Interviewer: The starting design is a nanobody against a plasmid stabilization protein from Bacteroidia.

The target sequence: MSYPVRYSTRAYTEYEEILEYVFENFGANVAAKIDRYFEEMIDHIAVNPYLYPYSNKKKNLRRCVISSQTTLYYRFNGEYVELASFRGNRMNPETLSL

The starting nanobody: QVQLVESGGGLVQAGGSLRLSCAVSGRTSSLKHVGWFRQAPGKEREFVAGIRAKLGFTYVADSAKGRFTISRDNAKNSVYLQMDSLKPEDTALYYCAARDGREVRLRESVEGYDYWGQGTQVTVSS

Folding the sequences together gives this model.
């Protein structure tokens, strides 16, 4: 069985911005492939929310390097997975305000 | 708060083409995907094709790849399913559906869609 997965408002916006960037710079076919790939990785998290390590245990924040350019931060509360943020891999994690 | 109205169904010979339309109205700004599902007699409703509302790229089920094309006209708030090379096994009631995408998964599952039309019948004769 797998858990429900929800976007936070922030993560929803950031994901759309990533796909828009990919679409504008690399075209619709590449954007669709990235979207499918992210969905597959998110499915792995839905099956096992503990798969990836904490980035901040006090905030219940886990970190998945979902692609070479993007890191996904998420939380799991025992009932569902909340996608908290999609961030570029070169961004300083200490500026993350989650 | 979202209404979906399908049209364009009918009877067509095998090998023929048909274009389905879905008029989308109401609170459409929150929608993430619009899709087409179908249900043949005695079978479960299954995903056919979907389109991402904002950026417009598409997803097509394996059974329809190369034959069906989904598209959108933003000015008319409409989504279309162009069905070519139709086969008798494509006979089904075709539904337009929409989702806001708060549940990230289930893009190709009935459970992931929040709003449904009444359906339009497509019948493909041998």
């Amino acid at each position: 069985m797998s858990y429900p997965v929800r976007y936070s408002t922030r993560a929803y916006t950031e994901y759309e911005e990533i796909l828009e960037y990919v679409f504008e710079n690399f075209g619709a076919n590449v954007a669709a492939k990235i979207d499918r790939y992210f969905e597959e990785m998110i499915d792995h998290i839905a099956v096992n929310p503990y798969l990836y390590p904490y980035s901040n245990k006090k905030k219940n924040l886990r970190r998945c390097v979902i692609s070479s350019q993007t890191t996904l931060y998420y939380r799991f509360n025992g009932e569902y997975v909340e996608l908290a943020s999609f961030r570029g891999n070169r961004m300083n994690p200490e500026t993350l305000s989650l | 708060q979202v209404q979906l109205v399908e049209s364009g169904g009918g009877l067509v010979q095998a090998g023929g083409s048909l274009r389905l339309s879905c008029a989308v109205s109401g609170r459409t700004s929150s929608l993430k995907h619009v899709g087409w599902f179908r249900q043949a007699p005695g079978k479960e409703r299954e995903f056919v094709a979907g389109i991402r509302a904002k950026l417009g790229f598409t997803y097509v089920a394996d059974s329809a790849k190369g034959r069906f094309t989904i598209s959108r006209d933003n000015a008319k708030n409409s989504v279309y399913l162009q069905m070519d090379s139709l086969k008798p096994e494509d006979t089904a009631l075709y539904y337009c559906a929409a989702r806001d995408g708060r549940e990230v998964r289930l893009r190709e599952s009935v459970e992931g869609y929040d709003y449904w039309g009444q359906g339009t019948q497509v019948t493909v004769s041998s």

How does it sit?

Designer: Numbering each chain sequentially, CDR3's Val104 pairs backbone to backbone with target strand residue Val5. In CDR2, Leu55 and Phe57 lie against the target's helices, while Arg52 forms salt bridges with target Glu16 and Asp35. All structures and binding changes here are predictions, not measurements.

Interviewer: Would methionine in place of Leu55, with glutamine in place of Val104, improve our nanobody?

Designer: No, a setback is predicted. Met55 keeps leucine's contacts. Gln104 holds the backbone bond but loses packing against target Val5, Arg6, Ile42 and Leu83. A polar amide may suit that largely hydrophobic patch poorly, though either replacement could contribute.

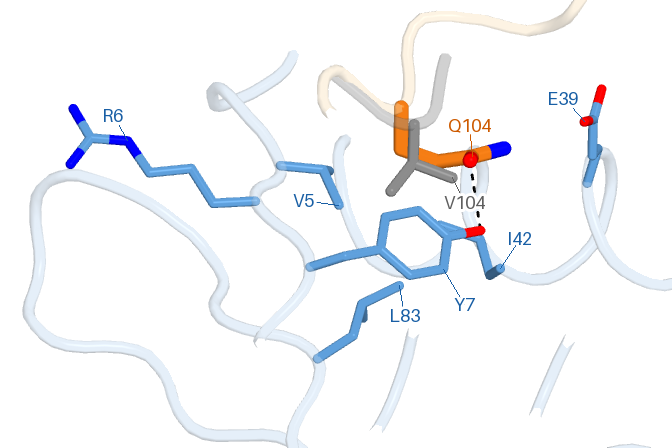
Glutamine (orange) in place of Val104 (gray), with target residues including Val5, Tyr7, Ile42 and Leu83 in blue. Here and below, any dashes link polar atoms that lie close in one sampled model; the discussion ignores those that don't recur across predictions.

Interviewer: Suppose we had leucine in place of Glu103. Would this be a poorer binder?

Designer: Yes, a poorer one, as modelled. Glu103 rests against target Pro4 and Val5 and hydrogen-bonds to the Val5 backbone. Leucine's side chain cannot hydrogen-bond, which may matter, but the mutant cannot be placed reliably.

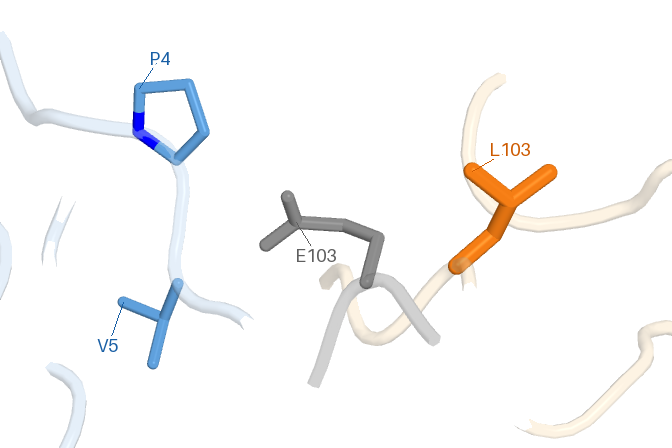
Leucine in place of Glu103, overlaid on the earlier pose beside target Pro4 and Val5.

Interviewer: How does glutamate in place of Arg105 look for binding?

Designer: Very poor; predicted binding deteriorates sharply. Arg105 hydrogen-bonds to target Ser2 and pairs with target Asp43. The mutant's pose is uncertain, but reversing the charge plausibly turns attraction into repulsion.

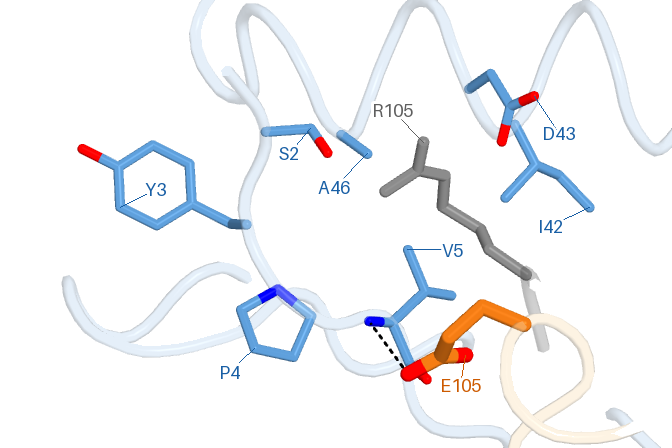
Glutamate in place of Arg105, with target Ser2, Val5, Asp43 and Ala46.

Interviewer: Would leucine in place of Arg102, plus alanine in place of Val104, improve on the starting design?

Designer: Yes, an improvement is predicted. Arg102 only grazes the target, whereas Leu102 makes a backbone hydrogen bond with target Tyr7 and packs against that ring and target Tyr12. Ala104 touches less than valine but keeps its backbone bond. Extended strand pairing may explain the gain, though neither replacement is isolated. This mutant becomes the current lead.

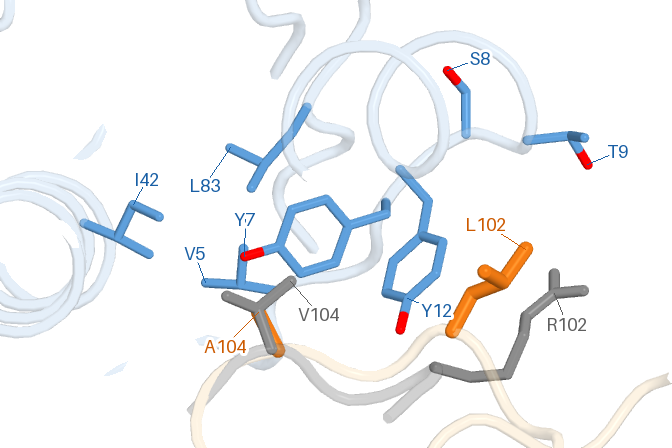
Leucine in place of Arg102 and alanine in place of Val104, with target Val5, Tyr7 and Tyr12.

Interviewer: Suppose it had valine in place of Phe57 and serine in place of Leu102. Would binding suffer?

Designer: Yes, severely, by prediction. Val57 no longer reaches target Leu19 and Phe23, and Ser102 keeps neither leucine's backbone bond nor its tyrosine packing. Both remove hydrophobic surface, so either could be responsible.

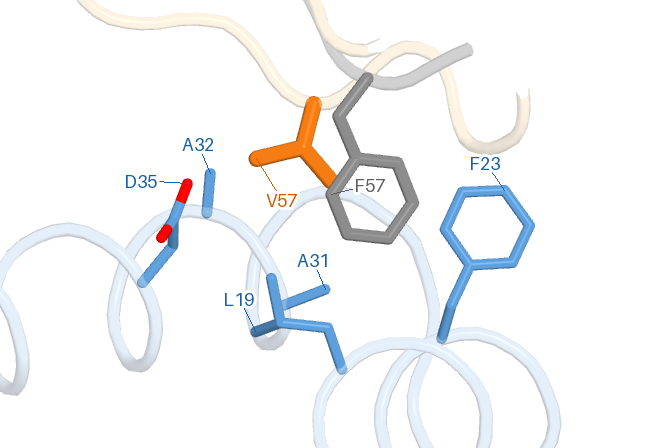
Valine in place of Phe57, with target Leu19, Phe23, Ala31 and Asp35.

Interviewer: How does proline in place of Ala104 look?

Designer: Poor, with a large computed loss. Proline lacks a backbone amide hydrogen, and the bond to target Val5 disappears. So does the bond from binder Leu102 to target Tyr7, suggesting that the pairing fails along this stretch.

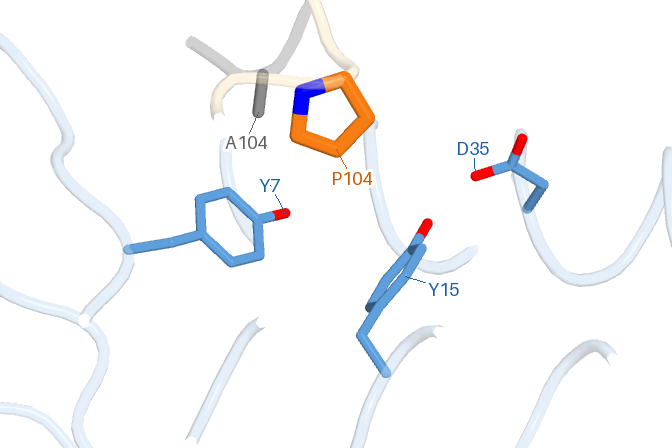
Proline in place of Ala104, with the old binder overlaid on the new pose near target Tyr7, Tyr15 and Asp35.

Interviewer: Would threonine in place of Leu55, with phenylalanine in place of Tyr59, improve the current lead?

Designer: No, a major setback is expected. The shorter, more polar Thr55 still touches target Glu16 but gives up target Leu19 and Glu20. Neither residue at binder position 59 makes a lasting contact in this comparison, so the lost helix packing is the more visible explanation, though unproven.

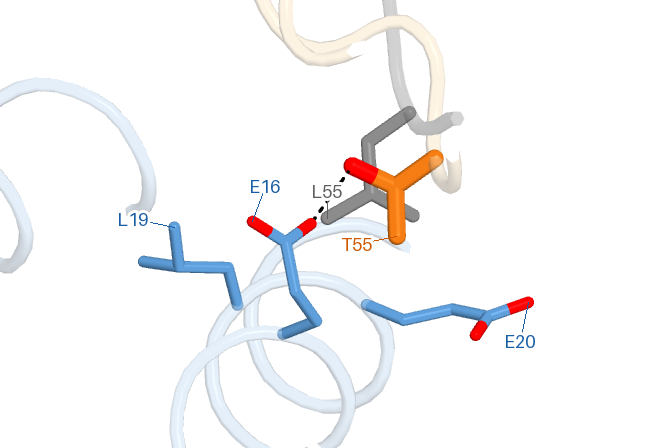
Threonine in place of Leu55, with target Glu16, Leu19 and Glu20.

Interviewer: Suppose isoleucine stood in place of Gly101. Would the nanobody become a poorer binder?

Designer: No, a better one, as predicted. Glycine has no stable contact, while Ile101 lays a hydrophobic side chain against target Tyr12. Binder Lys32 and Arg52 let go of that tyrosine, but Lys32 gains a hydrogen bond to target Tyr7, and binder Lys54 a salt bridge to target Glu20. Ile101 joins the current lead.

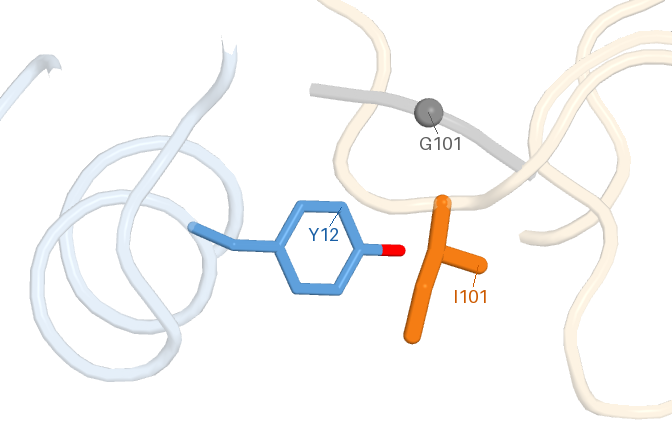
Isoleucine in place of Gly101 beside target Tyr12, with the old binder overlaid on the new pose.

Interviewer: How about tyrosine in place of Arg52 and arginine in place of Leu102?

Designer: Poor; modelled binding falls steeply, and no dependable pose emerges. Tyrosine lacks the charge that pairs with target Glu16 and Asp35, and position 102 reverts to a residue that scarcely engaged the strand. Both could hurt.

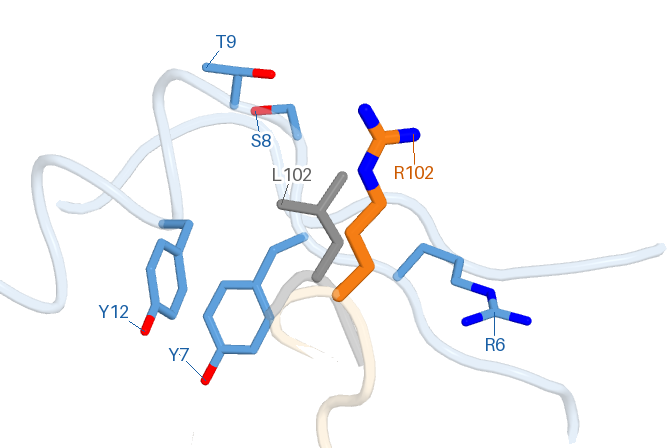
Arginine in place of Leu102, with target Arg6, Tyr7 and Tyr12.

Interviewer: Would a mutant with tyrosine in place of Lys32 be an improvement?

Designer: No, it's predicted to be a lateral change, so Lys32 stays. The hydrogen bond to target Tyr7 goes and Tyr32 finds no regular partner. Other contacts shift, including binder His33 settling against target Tyr12, which may compensate.

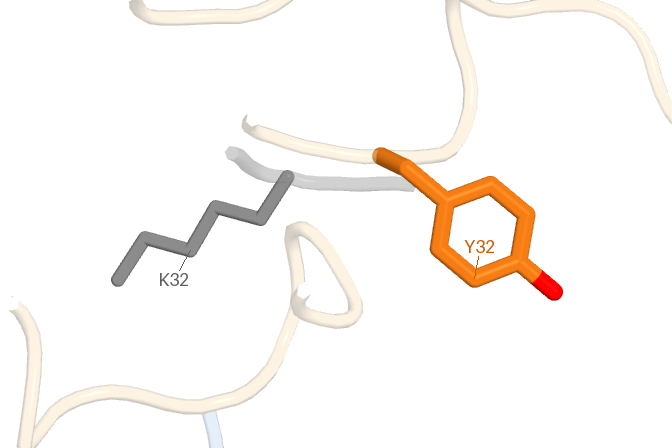
Tyrosine in place of Lys32, with the old binder overlaid on the new pose and no target residue close enough to draw.

Interviewer: Suppose we had isoleucine in place of Ala104. Would binding weaken?

Designer: Yes, greatly, in the prediction. Alanine fits against target Val5, Arg6 and Tyr7 while pairing with the strand. The mutant's placement is unreliable, but isoleucine may be too bulky here, even though valine fits in the starting design.

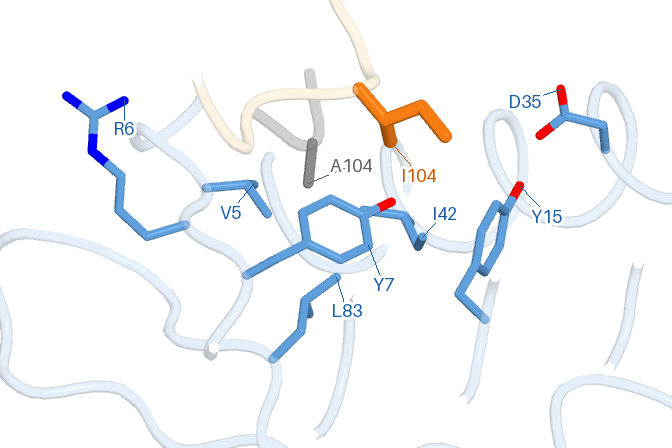
Isoleucine in place of Ala104, with target Val5, Tyr7, Ile42 and Leu83.

Interviewer: How do histidine in place of Arg52 and glutamate in place of Asp100 look?

Designer: Poor; computed binding deteriorates badly. His52, likely neutral, loses the salt bridges to target Glu16 and Asp35 and only brushes target Leu19. Glu100 keeps aspartate's charge yet loses its bridge to target Arg6, perhaps because of its extra length. Their shares of the loss are unclear.

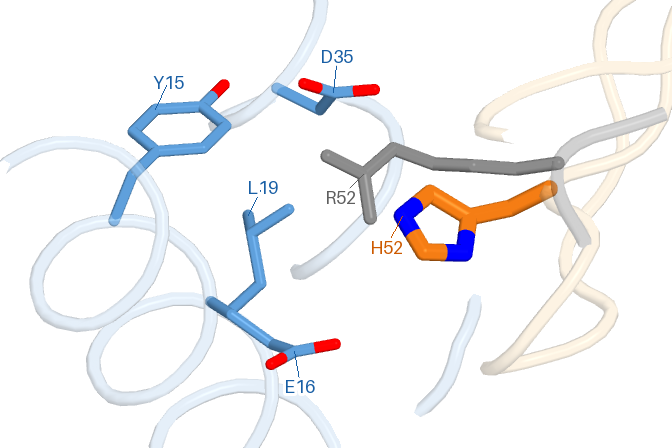
Histidine in place of Arg52, with target Glu16, Leu19 and Asp35.

Interviewer: Would phenylalanine in place of Leu55, plus tyrosine in place of Arg105, beat the current lead?

Designer: No, the prediction is a setback. Phe55 keeps leucine's contacts and adds target Glu16. Tyr105 rests on target Pro4 and Val5, which arginine now only skims. Binder Lys32 loses its bond to target Tyr7, but the contacts don't clearly explain the decline.

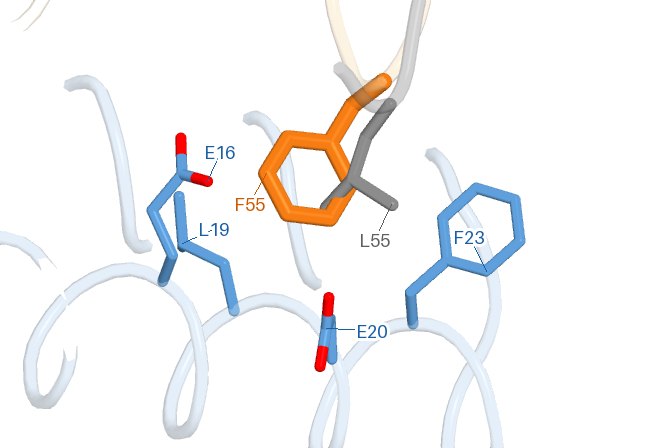
Phenylalanine in place of Leu55, with target Glu16, Leu19, Glu20 and Phe23.

Interviewer: Suppose there were isoleucine in place of Leu102 and histidine in place of Arg107. A poorer binder?

Designer: Yes, a far poorer one is expected. Ile102 keeps the backbone bond but loses packing on target Tyr7 and Tyr12, perhaps because it branches nearer the backbone. His107 trades a salt bridge with target Glu39 for hydrogen bonds and packing. Binder Asp100 and Glu103 also lose their bridges to target Arg6, so several causes are possible.

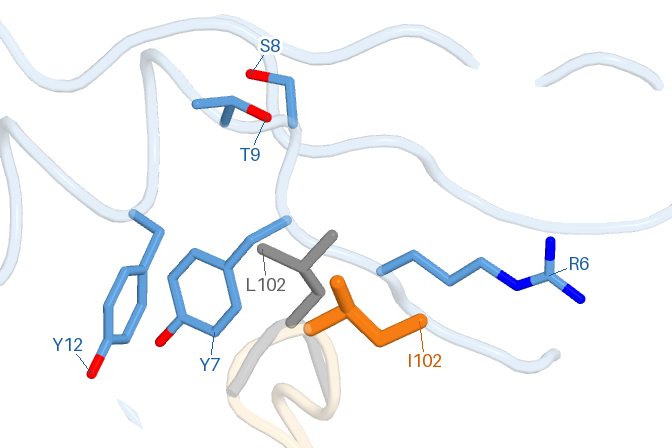
Isoleucine in place of Leu102, with target Arg6, Tyr7 and Tyr12.

Interviewer: How do isoleucine in place of Leu55 and leucine in place of Ile101 look?

Designer: Unremarkable, with predicted binding about unchanged. Ile55 retains target Leu19 and Glu20 and adds Phe23, while Leu101 still covers target Tyr12. Similar hydrophobic side chains seem to do similar jobs here. The current lead stays.

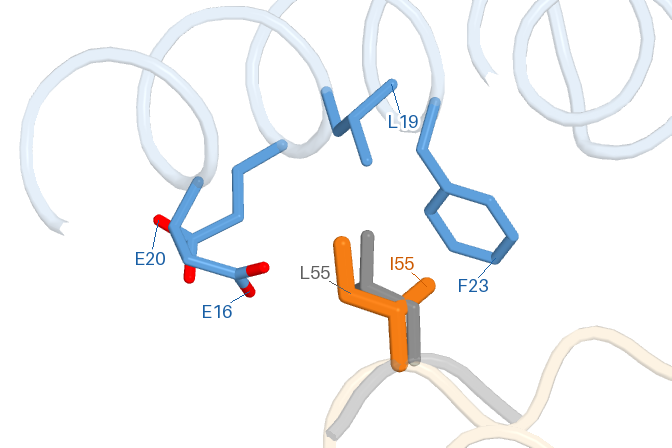
Isoleucine in place of Leu55, with target Leu19, Glu20 and Phe23.

Interviewer: Would histidine in place of Lys54, with tryptophan in place of Leu102, be a step up?

Designer: No, a large setback, as modelled. His54 loses the salt bridge to target Glu20. Trp102 keeps leucine's contacts and spreads onto target Ser8 and Thr9, but binder Asp100 parts from target Arg6. The lost charge pairs may outweigh the broader packing.

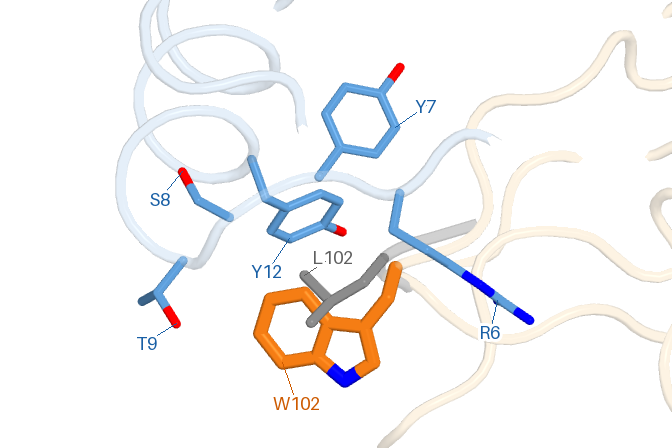
Tryptophan in place of Leu102, with target Tyr7, Ser8, Thr9 and Tyr12.

Interviewer: Suppose tyrosine in place of Arg52 were the only replacement. Would binding be poorer?

Designer: Yes, far poorer, by prediction. Tyr52 hydrogen-bonds to target Tyr12 and touches target Leu19, but forfeits the bridges to target Glu16 and Asp35. With no accompanying replacement, this points to a need for positive charge here.

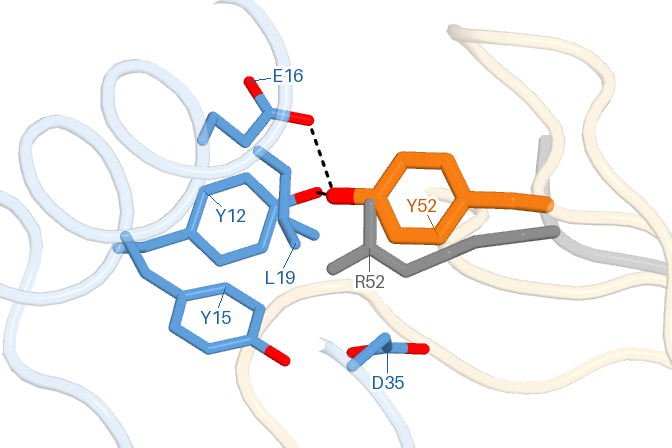
Tyrosine in place of Arg52, with target Tyr12, Glu16, Leu19 and Asp35.

Interviewer: How do lysine in place of Arg52 and tryptophan in place of Tyr59 look?

Designer: Promising: predicted binding improves, and both are kept. Lys52 preserves the bridges to target Glu16 and Asp35 and also packs against the latter. Trp59 loses tyrosine's hydrogen bond to that aspartate and finds no lasting contact. Elsewhere, binder Leu55 reaches target Phe23, and binder Arg107 adds a backbone hydrogen bond to target Glu39. Which replacement brings the gain is unresolved.

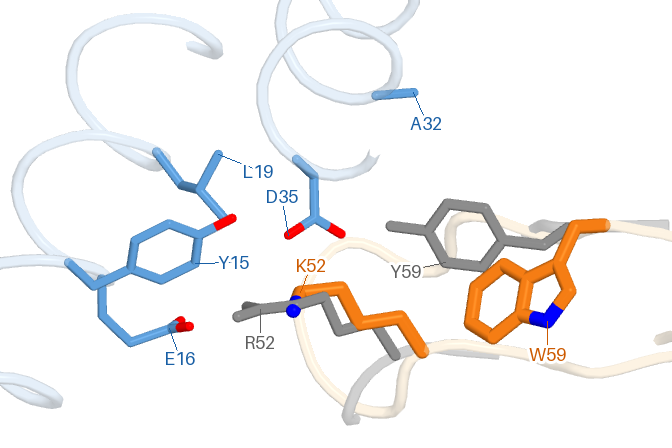
Lysine in place of Arg52 and tryptophan in place of Tyr59, with target Glu16, Ala32 and Asp35.

Interviewer: Which design comes out best overall?

Designer: That one, carrying Lys52, Trp59, Ile101, Leu102 and Ala104. It is predicted to bind far better than the start, with a confidently modelled interface.

Its sequence: QVQLVESGGGLVQAGGSLRLSCAVSGRTSSLKHVGWFRQAPGKEREFVAGIKAKLGFTWVADSAKGRFTISRDNAKNSVYLQMDSLKPEDTALYYCAARDILEARLRESVEGYDYWGQGTQVTVSS

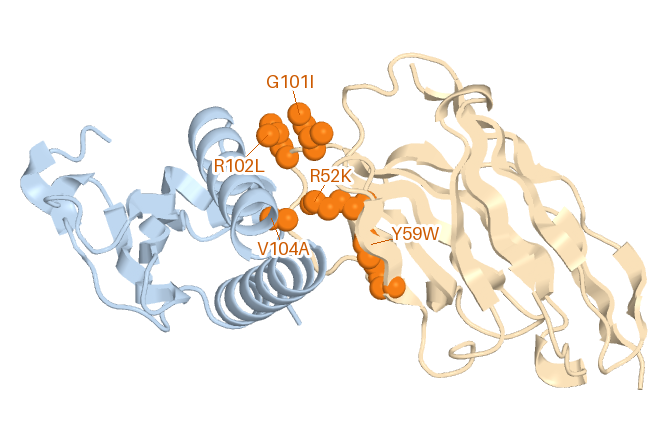
The final complex, with the target pale blue, the binder pale orange and side chains that differ from the start as orange spheres.

Interviewer: So what does this target want from a binder?

Designer: The predictions favor a CDR3 whose backbone pairs with target Val5 and Tyr7, with a small alanine at binder position 104, leucine at 102, and isoleucine or leucine at 101 against target Tyr12. In CDR2, they favor a positive side chain at 52 between target Glu16 and Asp35, with leucine or isoleucine at 55 and phenylalanine at 57 covering the helices. Around these, the best design pairs binder Lys54 with target Glu20, binder Asp100 and Glu103 with target Arg6, binder Arg99 and Arg107 with target Glu39, and binder Glu108 with target Arg36.

Single replacements in the binder argue against proline or isoleucine at 104, tyrosine at 52, leucine at 103 and glutamate at 105. Paired replacements suggest, less firmly, avoiding smaller or more polar residues at 55, 57 and 102, or reshaping the leucine at 102.